# Side-chain swaps in a minibinder against SecA

A site built largely from β-strands poses a mixed chemical problem. Its exposed backbone and polar side chains need hydrogen-bond partners once water is displaced, while the greasy side chains beside them need nonpolar cover. Here the site lay on preprotein translocase subunit SecA from Bacillaceae, and the binder was a helical miniprotein of 87 residues. Every structure and binding outcome described here was predicted by computer, and none was measured.

Target sequence: MVVTHFVELGNRAIVLSQLRNQLPSVNEQVKIKGRKGKVVNVYTLDGSIHHVEVEFEQVLKPSFSALENKKKKR

Starting binder: SMRNAMFNLIKNKVKEPEFKKEAENYFEDRKEFEEFASDILDLFFREMARKGESPSISTLINFVESLYRKYGADNAFFLLKVLRRLQ

Folding the sequences together gives this model.
Amino acid sequence: MVVTHFVELGNRAIVLSQLRNQLPSVNEQVKIKGRKGKVVNVYTLDGSIHHVEVEFEQVLKPSFSALENKKKKR
Amino acid sequence: SMRNAMFNLIKNKVKEPEFKKEAENYFEDRKEFEEFASDILDLFFREMARKGESPSISTLINFVESLYRKYGADNAFFLLKVLRRLQ
């Protein structure tokens, strides 16, 4: 079994630590403490400690950025 | 078998409302928890056979405590809480 630290992409905060037999794959969908995300990278520290970087869904909809662009252009 | 009896105790305990909601913090679903618990029991019974010791909920708790102390994993700590409620 191996130690897996799920870290948030961008801030590298560890959001979950798991003892597991298998690592998640890149592009795998995951749900951690109610937050949906996708695995974007997996790397190993010191032989037995693995970090899994997760890009979580934004709480605010992606259209937030599109809304701001509309305000400026139209 | 004792392994199956212990596994069934763990599966039933985690269904209680206290643990059912908390398990969502550490596992995507109950199947993932059960696979983890099954893997831990396999390691535990192998260790008991190696040491010539009798398996029990108390010795399983000590085993999972040692795993948590070694690795600090959140899912191991959750299992430890479930096991302590079986005593």
């Amino acid at each position: 079994m191996v130690v897996t630290h799920f870290v948030e992409l961008g801030n590298r905060a560890i959001v979950l630590s798991q003892l597991r037999n298998q690592l998640p794959s890149v592009n795998e969908q995951v749900k951690i403490k109610g937050r949906k995300g996708k695995v974007v990278n997996v790397y190993t520290l010191d032989g037995s400690i693995h970090h899994v970087e997760v890009e979580f869904e934004q709480v605010l909809k992606p259209s937030f950025s599109a809304l701001e662009n509309k305000k400026k252009k139209r | 078998s004792m392994r199956n009896a212990m596994f069934n105790l763990i599966k039933n305990k985690v269904k209680e409302p206290e643990f059912k909601k908390e398990a969502e913090n550490y596992f995507e679903d109950r199947k993932e928890f059960e696979e983890f618990a099954s893997d831990i029991l396999d390691l535990f019974f192998r260790e008991m056979a190696r040491k010539g010791e009798s398996p029990s909920i108390s010795t399983l708790i000590n085993f999972v405590e040692s795993l948590y102390r070694k690795y600090g994993a959140d899912n191991a700590f959750f299992l430890l809480k479930v096991l302590r409620r079986l005593q």

In the starting model, binder residues Ala73, Asp74 and Asn75, where a loop entered helix 5, lay along the target strand containing Leu16 to Leu19. Binder helix 3 covered target Met1 with Phe36, Ile40 and Leu43. Each round applied one or more swaps to the baseline, meaning the best design so far, and was judged against it.

## Round 1: tyrosine in place of Asn75

With tyrosine in place of Asn75, predicted binding was greatly reduced. The asparagine, in helix 5, had rested against target Gln18 and Leu19 and hydrogen-bonded to the Leu19 backbone. The variant could not be placed reliably on the target. A bulky phenol probably could not reproduce the short amide's close approach to the strand, and Asn75 stayed.

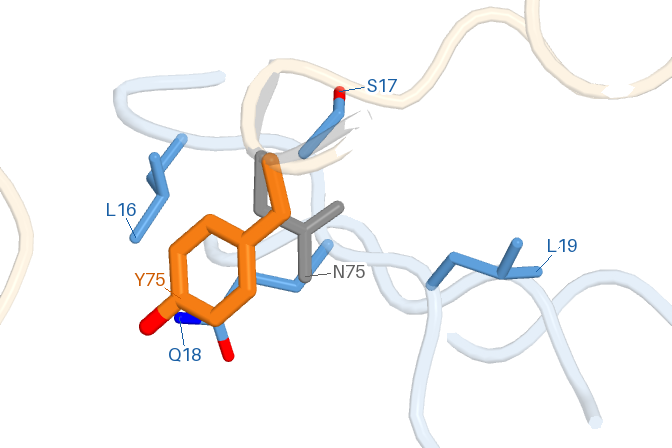
Tyrosine (orange) in place of binder Asn75 (gray), laid onto the earlier design's pose, with target Leu16, Ser17, Gln18 and Leu19 in blue. These views use one predicted model apiece and draw its polar contacts as dashes; only those that persist from model to model count as bonds in the text.

## Round 2: isoleucine in place of Asp74

Isoleucine in place of Asp74 was predicted to diminish binding sharply. This helix 5 aspartate had touched target Leu16 and Ser17, hydrogen-bonding to the Ser17 backbone through both its own backbone and its side chain. No dependable complex emerged for the variant, which was dropped. Isoleucine's side chain cannot hydrogen-bond, and its branching may also have disturbed the backbone pairing.

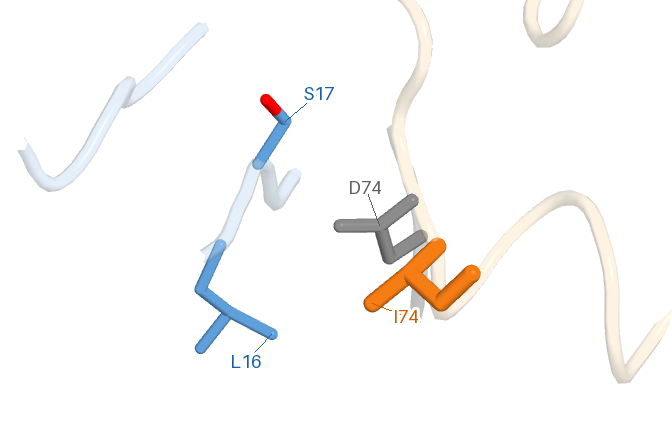
Isoleucine in place of binder Asp74, beside target Leu16 and Ser17.

## Round 3: phenylalanine in place of Asp74

Predicted affinity decreased steeply with phenylalanine in place of Asp74. Where aspartate had bonded to target Ser17, the ring offered only nonpolar surface, and the binder's position became uncertain. Extra hydrophobic bulk near target Leu16 apparently could not make up for the carboxylate. The starting design remained the baseline.

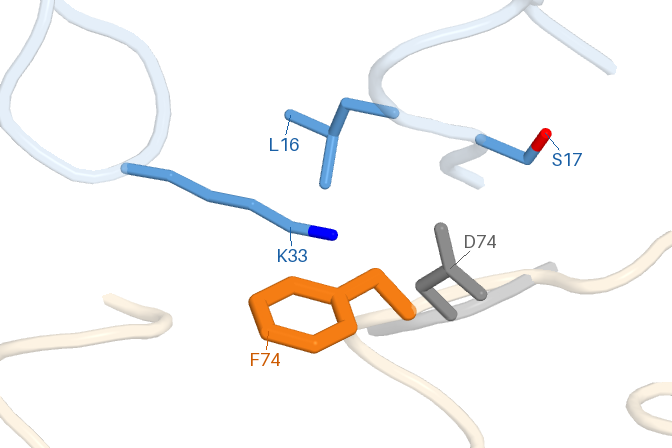
Phenylalanine in place of binder Asp74, with target Leu16, Ser17 and Lys33.

## Round 4: serine in place of Lys15, leucine in place of Ala76

Serine in place of Lys15 and leucine in place of Ala76 were together predicted to boost binding greatly. Position 15, in helix 1, had no lasting target contact before or after. Ala76, in helix 5, had none either, but leucine reached target Leu19. Elsewhere, binder Asp39 gained contact with target Met1, and Asp74 added hydrogen bonds to the side chain of target Ser17.

Leucine against leucine buries nonpolar surface, which may have steadied the neighboring polar contacts. That made position 76 the likelier cause, although neither swap was tested alone. Both entered the baseline.

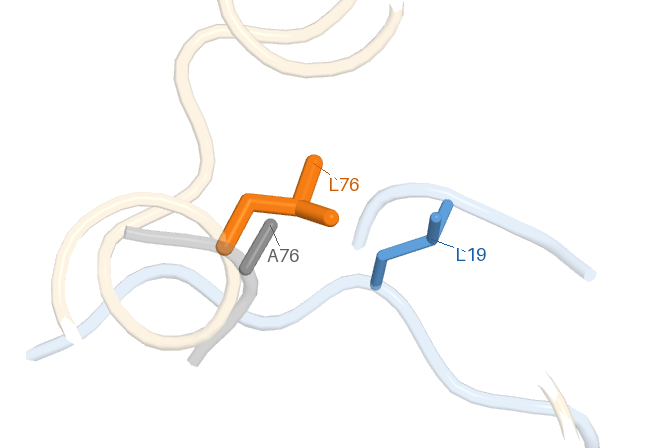
Leucine in place of binder Ala76, next to target Leu19.

## Round 5: isoleucine in place of Phe27, phenylalanine in place of Asn75

Combining isoleucine in place of Phe27 with phenylalanine in place of Asn75 greatly reduced predicted binding. Phe27, in a loop, had only grazed target Gln18, whereas Asn75 had bonded to the backbone of target Leu19. The variant had no trustworthy bound arrangement and was discarded. As in round 1, a ring had replaced the amide at position 75, though the loop swap may also have mattered.

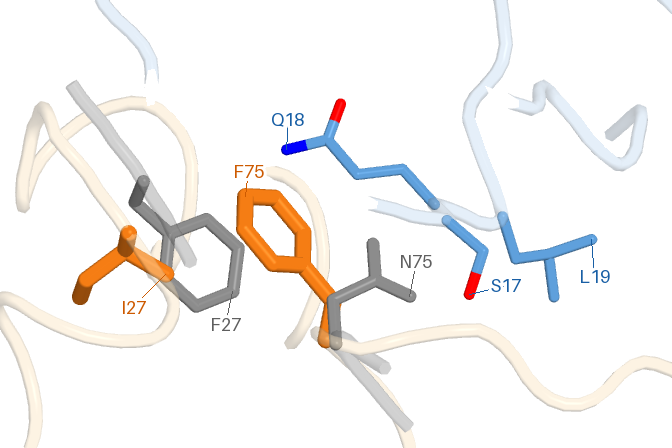
Phenylalanine in place of binder Asn75 and isoleucine in place of Phe27, laid onto the earlier design's pose, with target Ser17, Gln18 and Leu19.

## Round 6: histidine in place of Gly72, alanine in place of Asp74

Histidine in place of Gly72, with alanine in place of Asp74, brought a large decrease in predicted affinity. The loop glycine had just brushed target Ser17, to which Asp74 was closely bonded, and the variant's placement was unresolved. Alanine removed the carboxylate, while histidine may have restricted a turn that relied on glycine's flexibility. Their effects could not be separated, and neither was kept.

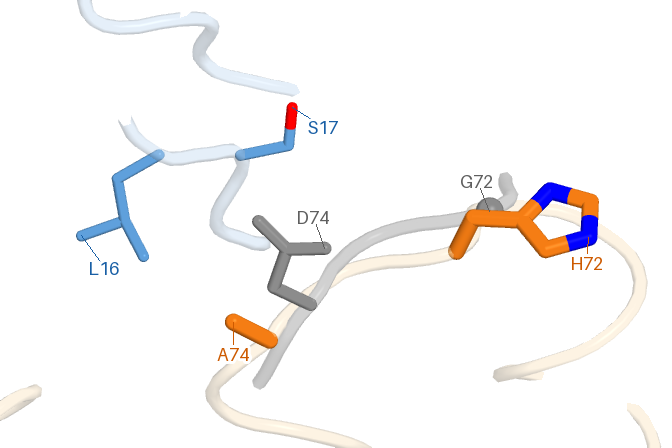
Alanine in place of binder Asp74 and histidine in place of Gly72, near target Leu16 and Ser17.

## Round 7: phenylalanine in place of Glu28, glutamate in place of Asp74

Predicted binding was reduced by phenylalanine in place of Glu28 together with glutamate in place of Asp74. Binder Glu28, in a loop, had touched target Val30 and Lys31 and hydrogen-bonded to the Lys31 backbone. Phenylalanine lost that bond and lay against target Phe6 and Val30. Glu74 kept most of the bonding to target Ser17 and gained a salt bridge with target Lys33, but its side chain no longer bonded to the serine hydroxyl.

The complex stayed well defined, suggesting that a carboxylate at position 74 helped hold it in place. The new contacts apparently did not offset the losses, and the baseline stood.

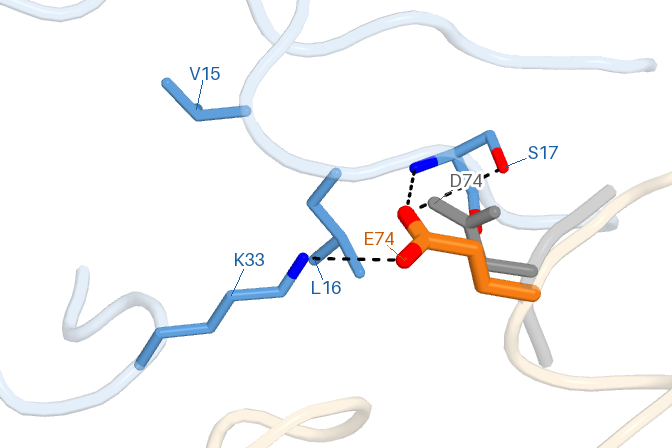
Glutamate in place of binder Asp74, with target Val15, Leu16, Ser17 and Lys33.

## Round 8: serine in place of Glu16

Predicted affinity increased with serine in place of Glu16. Neither residue at this binder loop position made a persistent target contact, and elsewhere binder Glu28 lost its hydrogen bond to the backbone of target Lys31. The contacts therefore did not explain the gain. The swap was carried forward.

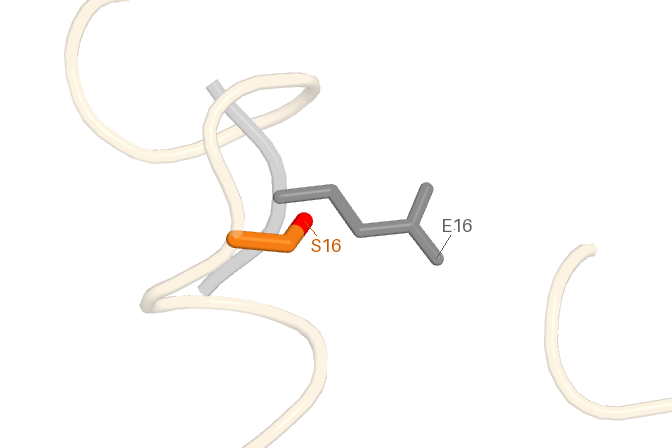
Serine in place of binder Glu16, with no target residue near enough to draw.

## Round 9: glycine in place of Glu28, serine in place of Asp74

Glycine in place of Glu28 and serine in place of Asp74 were predicted to diminish binding severely. Glu28 had leaned on target Lys31 and Asp74 had bonded to target Ser17, but the variant found no reliable seat. Serine, though polar, is shorter than aspartate and uncharged, so it may have been a poor substitute. Glycine could also have loosened its loop. Both swaps were dropped.

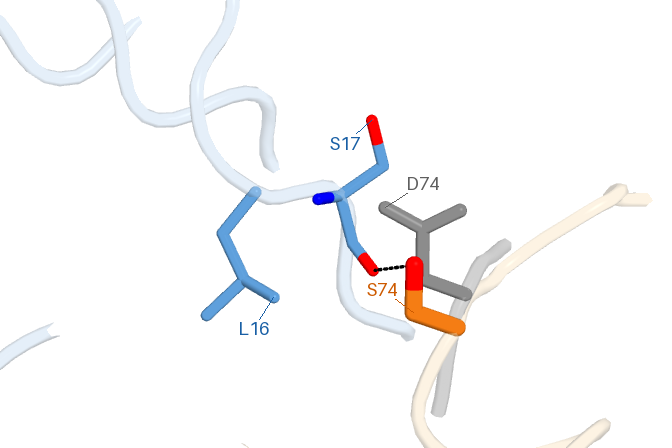
Serine in place of binder Asp74, alongside target Leu16 and Ser17.

## Round 10: methionine in place of both Ala73 and Leu76

With methionine in place of both Ala73 and Leu76, predicted affinity decreased sharply. The loop alanine had sat against target Gln18 and Leu19, and Leu76 had also met Leu19. The variant's binding mode was uncertain, and it was set aside. Both positions remained nonpolar, so shape was the likelier problem: crowding at 73, a poorer fit at 76, or both.

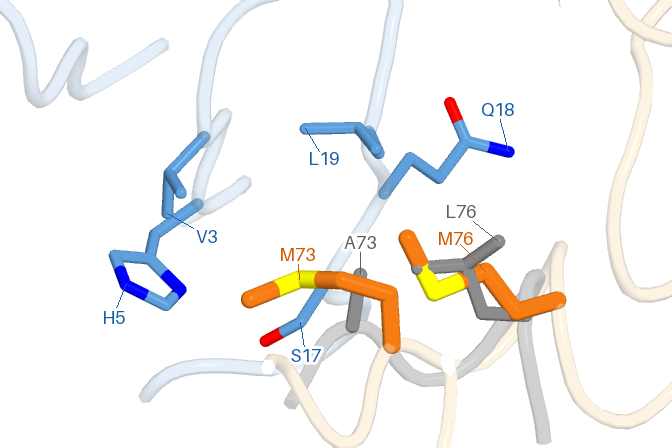
Methionine in place of binder Ala73 and Leu76, with target Val3, His5, Ser17, Gln18 and Leu19.

## Round 11: methionine in place of Phe19, lysine in place of Arg50

Methionine in place of Phe19 and lysine in place of Arg50 improved predicted binding. These binder positions, in helices 2 and 3 respectively, had no sustained target contact before or after. Binder Glu28 regained its hydrogen bond to the backbone of target Lys31. An indirect adjustment of the fold was possible, but the contacts did not show how either swap acted. Both joined the baseline.

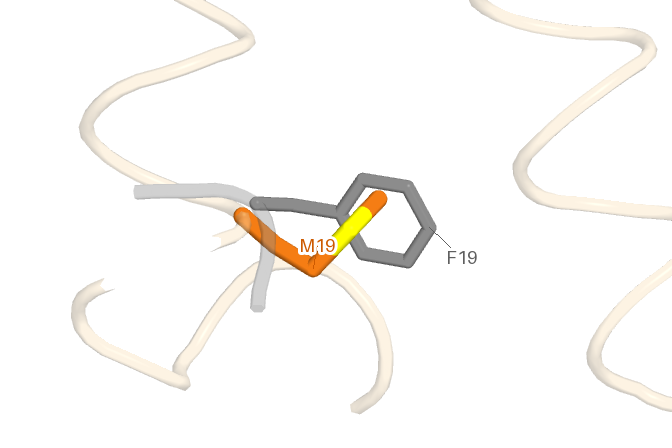
Methionine in place of binder Phe19, with no target residue close enough to show.

## Round 12: tryptophan in place of Glu28, valine in place of Asp39

A large reduction in predicted binding followed from tryptophan in place of Glu28 and valine in place of Asp39. Tryptophan spread over target Phe6, Val30 and Lys31 but lost the bond to the Lys31 backbone. Valine, in helix 3, touched target Met1 and Asn21 without aspartate's hydrogen bond to Asn21. Binder Phe36, Ile40 and Leu43 all lost contact with Met1.

Trading directional bonds for nonpolar contact may have shifted helix 3 relative to that methionine. Neither swap could be singled out, and neither was retained.

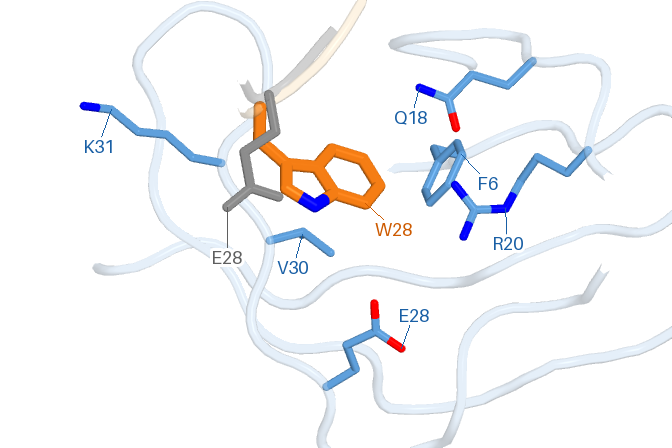
Tryptophan in place of binder Glu28, among target Phe6, Gln18, Arg20, Val30 and Lys31.

## Round 13: lysine in place of Arg69, histidine in place of Tyr71

Predicted binding was essentially unchanged with lysine in place of Arg69 and histidine in place of Tyr71, both in helix 4. Position 69 made no steady contact in either form, and histidine met target Val3 and Leu19 as tyrosine had. A smaller ring seemed sufficient to cover this patch. The baseline kept Arg69 and Tyr71.

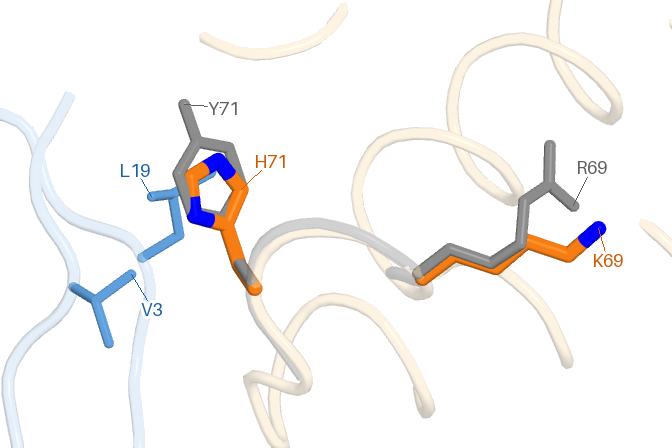
Histidine in place of binder Tyr71 and lysine in place of Arg69, with target Val3 and Leu19.

## Round 14: arginine in place of Leu76

Arginine in place of Leu76 was predicted to diminish binding greatly. Leucine had nestled against target Leu19, whereas the arginine variant could not be positioned with confidence. A long, charged side chain was probably costly to accommodate against that nonpolar surface. Leu76 stayed.

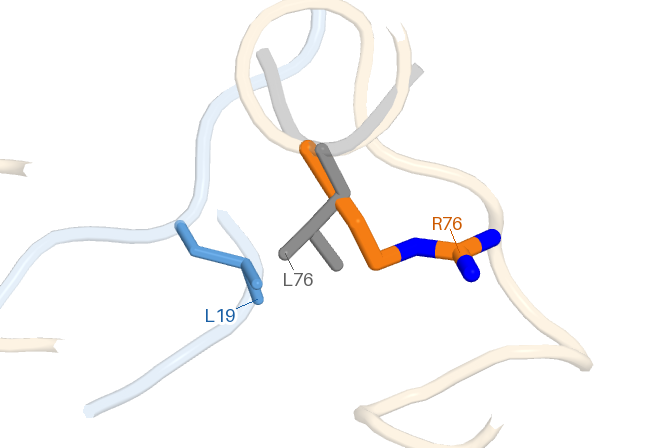
Arginine in place of binder Leu76, beside target Leu19.

## Round 15: tryptophan in place of Phe27, isoleucine in place of Ala73

Predicted affinity decreased greatly with tryptophan in place of Phe27 and isoleucine in place of Ala73. Phe27 had made only glancing contact with target Gln18, while Ala73 had fitted against Gln18 and Leu19. No convincing complex remained, and the baseline held. Both swaps added bulk, so either could have crowded the strand.

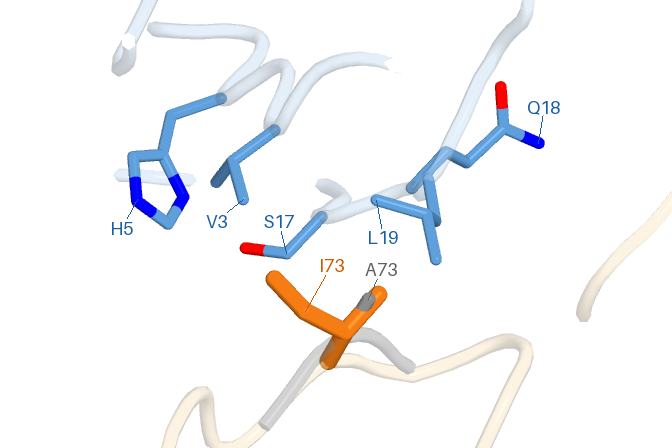
Isoleucine in place of binder Ala73, with target Val3, His5, Ser17, Gln18 and Leu19.

## Round 16: aspartate in place of Glu28, isoleucine in place of Ala73

Aspartate in place of Glu28, paired with isoleucine in place of Ala73, sharply reduced predicted binding. Glu28 had bonded to the backbone of target Lys31, and Ala73 had adjoined target Gln18 and Leu19. The variant lacked a reliable placement and was not kept. The shorter acid may have fallen short of Lys31, but every enlargement of Ala73 had fared similarly, which suggested limited room there.

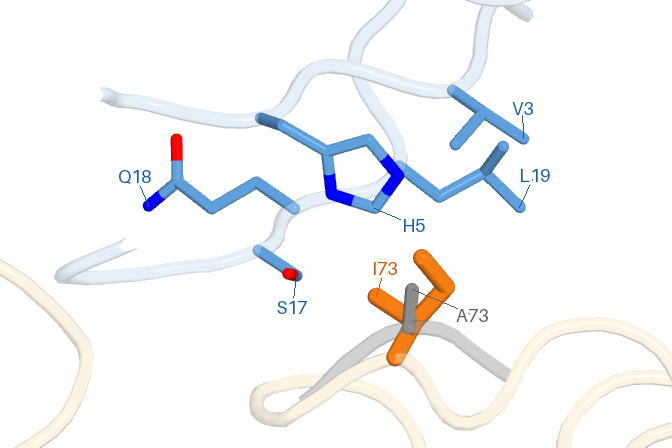
Isoleucine in place of binder Ala73, near target Val3, His5, Ser17, Gln18 and Leu19.

## The resulting design

The best design was the baseline from round 11, with predicted binding greatly improved over the start and a confidently modelled interface. It carried serine in place of both Lys15 and Glu16, methionine in place of Phe19, lysine in place of Arg50 and leucine in place of Ala76. Of these, only Leu76 steadily touched the target.

Final binder: SMRNAMFNLIKNKVSSPEMKKEAENYFEDRKEFEEFASDILDLFFREMAKKGESPSISTLINFVESLYRKYGADNLFFLLKVLRRLQ

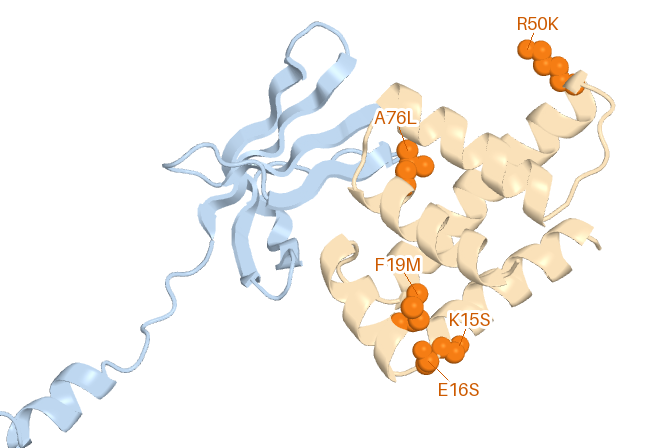
The whole final complex, with the target pale blue, the binder pale orange and the side chains that differ from the start as orange spheres.

## What this target wants from a binder

The predictions favored a close polar match to the target strand from Leu16 to Leu19, with binder Asp74 bonded to Ser17 and binder Asn75 to the Leu19 backbone. They also favored nonpolar cover for target Leu19: a small alanine at binder position 73, leucine at 76, and a ring at 71, where tyrosine and histidine appeared comparable.

In the best model, binder Phe36, Ile40 and Leu43 covered target Met1, and binder Glu32 and the Tyr26 backbone hydrogen-bonded to target Gln18, though none of these was varied. Binder acids Glu28 and Asp39 bonded to the target's Lys31 backbone and Asn21, respectively.

The predictions disfavored hydrophobic residues at 74, aromatic rings at 75 and arginine at 76. On the evidence of paired swaps only, they also disfavored enlarging Ala73 or replacing Glu28 or Asp39. Swaps without direct target contact could still increase predicted affinity, for reasons the contacts left unexplained.